# Fitting a nanobody to a ribonuclease P protein

We start with a nanobody modelled against the ribonuclease P protein component from Bacteroidota.

Starting nanobody: QVQLVQSGGGLVQAGGSLRLSCAASVRDYSIVLMGWYRQAPGKQRELVADIDDDGDTHYADSGKGRFTISRDNAKNTVYLQMNRLKPEDTAVYYCHALFNGNGGGEAWGQGTQVTVSS

Target: MVERQRFTFKKEERVTGNKRISALFAHGASFLVYPFKVVFYDYECAVSGPVSVLVSIPKKRLRRATARNRMKRLVREAYRINKELIPSDLLPDNRRVDIAFIYIKDELSGYDKVERSICKSLREISSKLKAERAKC

Folding the sequences together gives this model.
């Protein structure tokens, strides 16, 4: 059984700060899992931390703020429940992973679609991280 | 790179049917979304329908109830069945795809003319 704290989405699990966000988009690897573009950045960091997430719902995709906020809540909920699809052993000391989920559809998506897409994204990130760790 | 090859256009009388097809020429890329846009003379290109890799479909209001999009994943081919065609459906129809590979991208087909006579 998964503990209730495994379903949290704490402040340190959010990507914040202009430099960190810029680095994520400048250096991150990207791929598509419709309705998202997914960017992730695996890097050395003296301060250990969890996987951190940025949810971007551009105004050009959903014009109403209520729609954008609803999509953000759906993505965060799907992530919160499924975040262990990136196992903690892929995050050794002195490494951090930042992820952006960028919405690329012009309509709302239902939770089931969002959750399937978030799970596919996390599995793909896990696969890519495993490949990178094996090179070392 | 991904190439999209279209077929199935032509001239049809109002009330008739046409089936468009679009085949992706690359097998090493995963196609995450395929669909059609159309452009009538003097108008902007508009979405007609699309289908994603889960089989979820979306239709513009102009063709809803008359058009059906489907795909054959084994052939990387998408089909648009257009029924009860009207003269206002006359346009050049363009296949569109979003794909993964080399950082992701999009591709457009060459266009096919659909003409619906009264």

Numbering is sequential along each chain, not an antibody scheme. In the binder's CDR2 loop, D52, D54 and D56 form salt bridges with a basic target helix bearing K113, R116 and K120. CDR1 rests on target L32, in a strand, and Y34, in a loop, while CDR3 hydrogen-bonds to that strand's backbone.

All structures and mutation effects here are computed predictions, not measurements. Mutated positions always belong to the binder.

## Trial 1

Q: In CDR1, V32 rests on target L32, and binder L33 on target Y34. What would you expect from V to Y at position 32 with L to F at position 33?

A: Much weaker predicted binding. No reliable pose emerges; perhaps the aromatic rings are too bulky here.

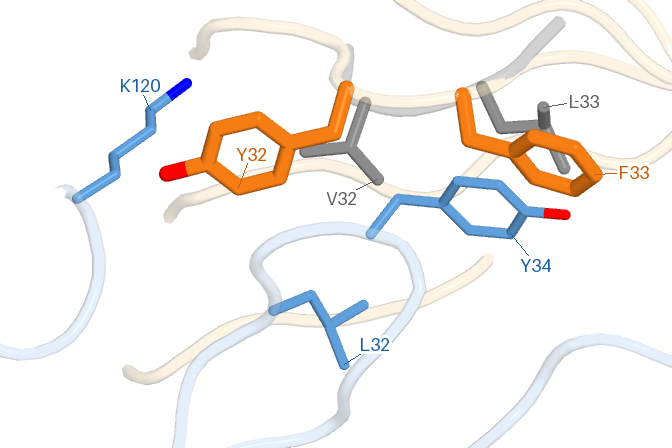
V to Y at position 32 and L to F at position 33 near target L32, Y34 and K120, with old side chains gray, new ones orange and target residues blue. These views use one predicted model apiece and draw its polar contacts as dashes; the text follows the consensus of the predictions, so the two can differ.

## Trial 2

Q: Binder D54 pairs with all three basic helix residues, while F99, in CDR3, grazes target L32. After D to L at position 54 and F to V at position 99, is binding tighter or looser?

A: Looser, the prediction says. V99 still only grazes the target, and L54 forms no salt bridges, so the lost charge is the likely cause.

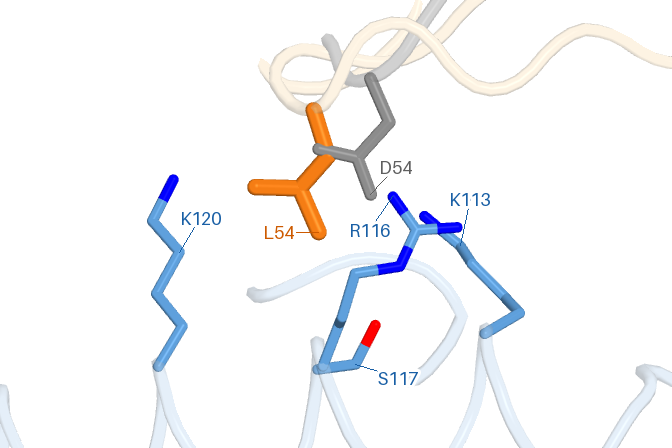
D to L at position 54 beside target K113, R116, S117 and K120.

## Trial 3

Q: Binder V32 and N100 touch target L32, with N100 bonding to its backbone; binder D56 pairs with target K113 and R116. Do V to L at position 32, D to N at position 56 and N to S at position 100 strengthen binding?

A: No, predicted binding is far weaker. The binder finds no dependable placement, and any of the three mutations could be responsible.

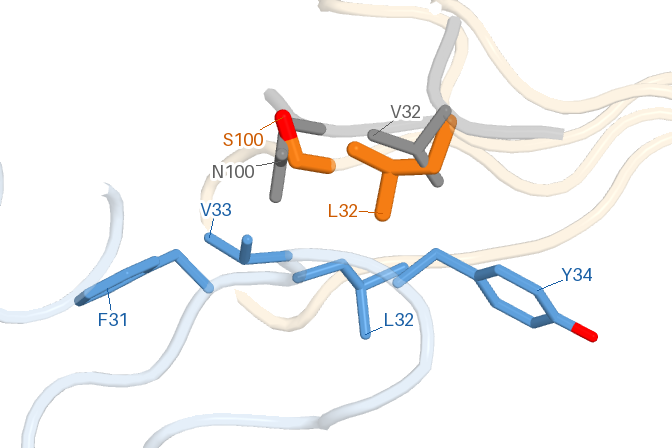
V to L at position 32 and N to S at position 100, overlaid on the earlier pose near target F31, L32, V33 and Y34.

## Trial 4

Q: Binder D54 holds the helix, H58 contacts target K105 and E107, and binder G103 brushes target S30. Should we avoid combining D to E at position 54, H to W at position 58 and G to Q at position 103?

A: Yes, modelled binding drops. Binder V32 gains contact with target Y34, but the salt bridge to target K120 and hydrogen bond to target K105 disappear, which probably costs more.

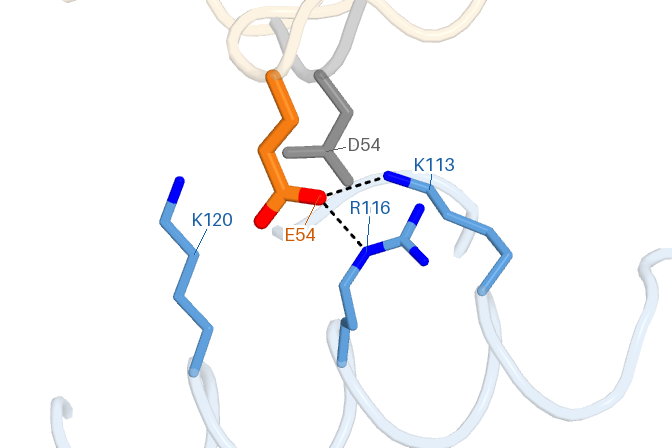
D to E at position 54 beside target K113, R116 and K120.

## Trial 5

Q: Binder D28 has no lasting contact, H58 hydrogen-bonds to target K105, and binder F99 skims target L32. Good or bad: D to T at position 28, H to R at position 58 and F to Y at position 99?

A: Good, by prediction, and this becomes the running best. R58 forms salt bridges with target D106 and E107. T28 and Y99 add no contacts, so matching this acidic loop's charge plausibly explains the gain.

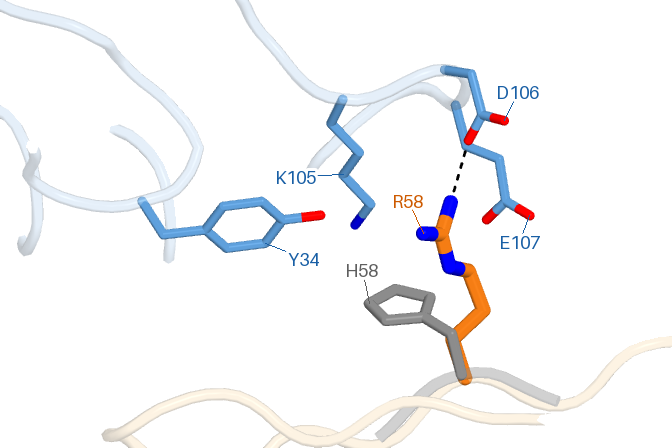
H to R at position 58 among target Y34, K105, D106 and E107.

## Trial 6

Q: In CDR3, G104 and G105 hardly reach target L32. Does G to S at positions 104 and 105 make a poorer binder than the running best?

A: No, a better predicted binder, and both serines carry forward. S104 settles against target L32 and K37. Replacing flexible glycines may also steady the loop.

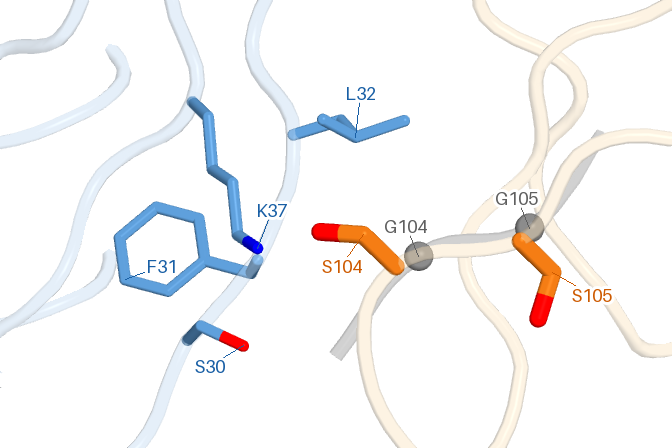
G to S at positions 104 and 105 near target S30, F31, L32 and K37.

## Trial 7

Q: Binder D53 and Y99 lightly touch target K120 and L32, respectively. What might D to R at position 53 with Y to L at position 99 do?

A: Weaken binding greatly, by prediction. R53 finds no steady partner, and binder V32 loses its contact with target Y34. The basic helix may repel arginine.

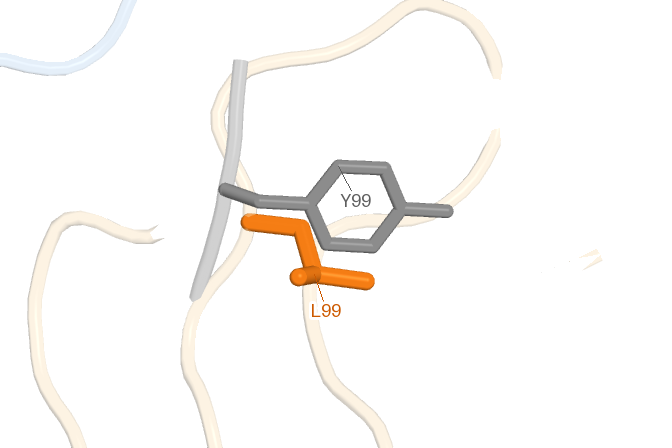
Y to L at position 99, with no target residue near enough to draw.

## Trial 8

Q: Binder D52 touches target Y34 and pairs with K113; binder S104 meets target L32 and K37. After D to M at position 52 and S to Q at position 104, is the hold firmer or weaker?

A: Far weaker, as modelled. No convincing pose remains; losing the salt bridge or crowding the strand could each explain that.

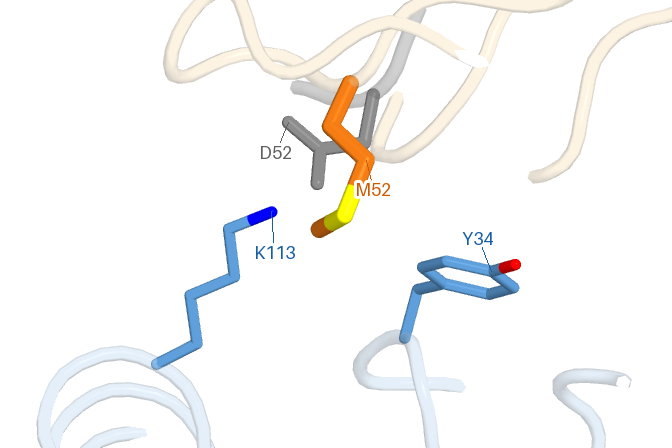
D to M at position 52 beside target Y34 and K113.

## Trial 9

Q: Binder R58 pairs with target E107, and binder N100 bonds to the strand's backbone. Do R to A at position 58 and N to W at position 100 strengthen binding?

A: No, computed binding falls sharply. The placement becomes uncertain, perhaps because two separate polar anchors go at once.

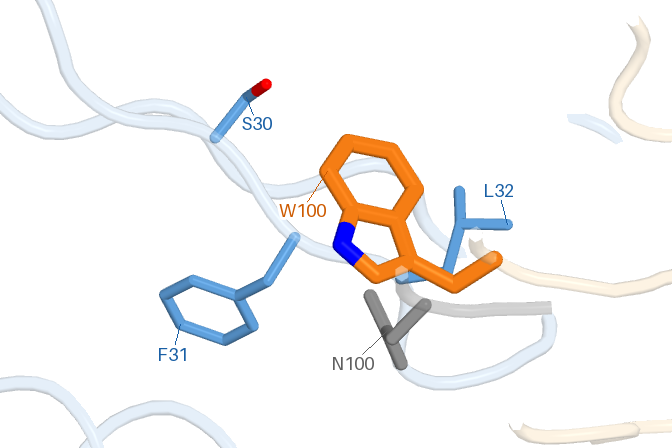
N to W at position 100 near target S30, F31 and L32.

## Trial 10

Q: Binder D54 bridges to the helix, and Y99 brushes target L32. Should D to S at position 54 with Y to P at position 99 be avoided?

A: Yes, predicted binding drops steeply. S54 merely grazes target K113. Binder V32 and L98 both leave target Y34, with L98 shifting onto target L32. Beyond the lost charge, proline may distort CDR3.

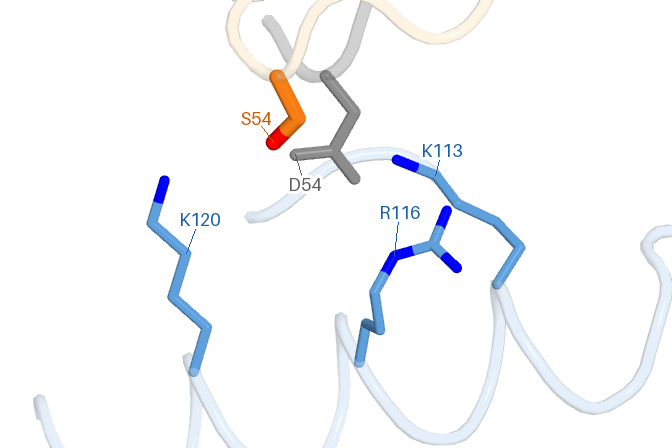
D to S at position 54 beside target K113, R116 and K120.

## Trial 11

Q: Binder L98 leans on target Y34, and binder N100 bonds to target L32. Good or bad: L to I at position 98 with N to D at position 100?

A: Bad for predicted binding. D100 keeps the backbone bond and adds contact with target F31, but I98 scarcely reaches target Y34. Looser packing, or a charge beside hydrophobic residues, may be the cost.

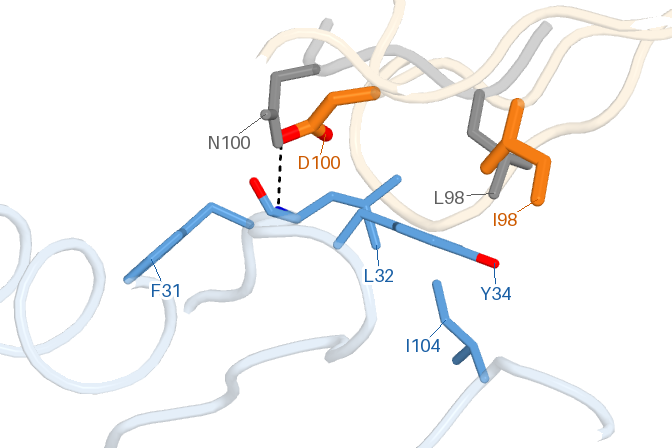
N to D at position 100 and L to I at position 98 near target F31, L32, Y34 and I104.

## Trial 12

Q: Binder D53 skims target K120, while binder D56 pairs with target K113 and R116. Do D to T at position 53 and D to S at position 56 give a poorer binder?

A: Yes, a far poorer one is predicted. Neither new residue holds a contact, and binder D54 loses target K120, suggesting the acids work as a cluster.

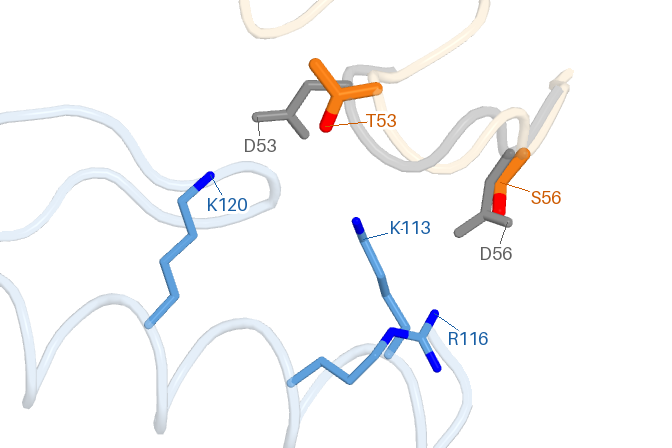
D to S at position 56 and D to T at position 53 beside target K113, R116 and K120.

## Trial 13

Q: Binder V32 lies against target L32 and Y34, and binder S104 against target L32 and K37. What do you expect from V to T at position 32 with S to P at position 104?

A: Stronger predicted binding, making this the running best. T32, similar in shape to valine, keeps the packing and hydrogen-bonds to target Y34's backbone. P104 extends its contacts to target S30 and F31 and may stiffen the loop. Binder D53, R58 and N100 also engage target K120, Y34 and F31, respectively. Either mutation could drive the gain.

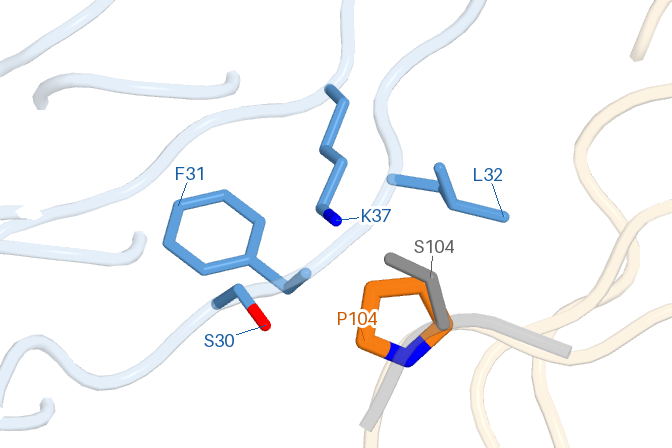
S to P at position 104 near target S30, F31, L32 and K37.

## Trial 14

Q: Binder D54 pairs with all three helix charges, and S105 grazes target L32. After D to E at position 54 and S to N at position 105, is binding tighter or looser?

A: Looser, as computed. Binder D56 regains target K113, but E54 misses target K120 and binder P104 leaves target K37. As in trial 4, glutamate seems too long despite its charge.

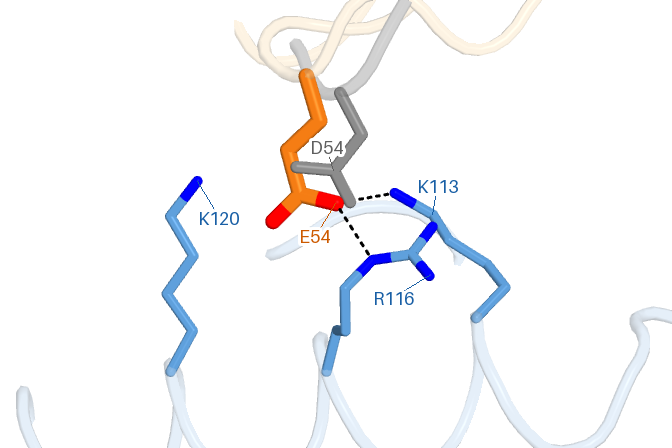
D to E at position 54 beside target K113, R116 and K120.

## Trial 15

Q: Binder L33 sits on target Y34, and binder N100 on target F31 and L32. Do L to P at position 33 and N to K at position 100 strengthen binding?

A: No, modelled binding is much weaker, with no trustworthy pose. Proline may bend CDR1, and lysine may not reproduce asparagine's backbone bond.

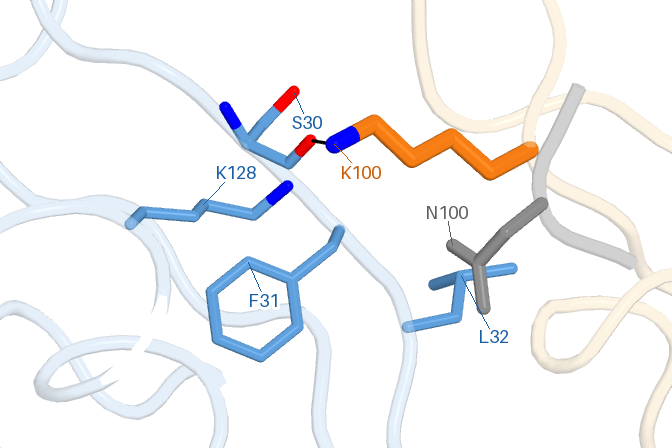
N to K at position 100 near target S30, F31, L32 and K128.

## Trial 16

Q: Binder T32 and R58 hydrogen-bond to target Y34, while binder D54 holds the helix. Should we avoid combining T to I at position 32, D to A at position 54 and R to K at position 58?

A: Yes, predicted binding declines. Both hydrogen bonds and position 54's salt bridges vanish. New contacts, including K58 against target E107, apparently cannot compensate.

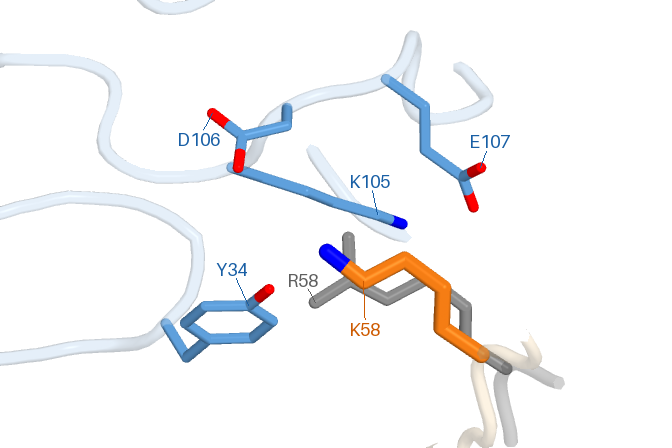
R to K at position 58 among target Y34, K105, D106 and E107.

## What this target wants

The best design comes from trial 13 and is predicted to bind far better than the start. It carries the new residues T28, T32, R58, Y99, P104 and S105.

Final nanobody: QVQLVQSGGGLVQAGGSLRLSCAASVRTYSITLMGWYRQAPGKQRELVADIDDDGDTRYADSGKGRFTISRDNAKNTVYLQMNRLKPEDTAVYYCHALYNGNGPSEAWGQGTQVTVSS

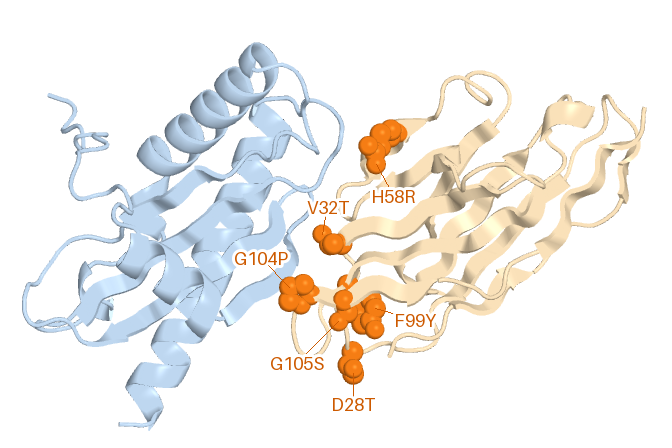
The final complex, with the target pale blue, the binder pale orange and side chains that differ from the start as orange spheres.

Every trial combines mutations, so preferences at single positions are inferences. Facing the basic helix, the predictions favor aspartates at binder positions 52, 53, 54 and 56. Around target Y34, they favor a compact hydrogen-bonding threonine at 32, leucines at 33 and 98, and arginine at 58. Along the target strand, they favor asparagine at 100 for its backbone bond and proline at 104 for packing.

They disfavor neutralizing or reversing the acidic cluster, lengthening the side chain at 54, adding bulk at 32 and 33, and replacing the asparagine at 100.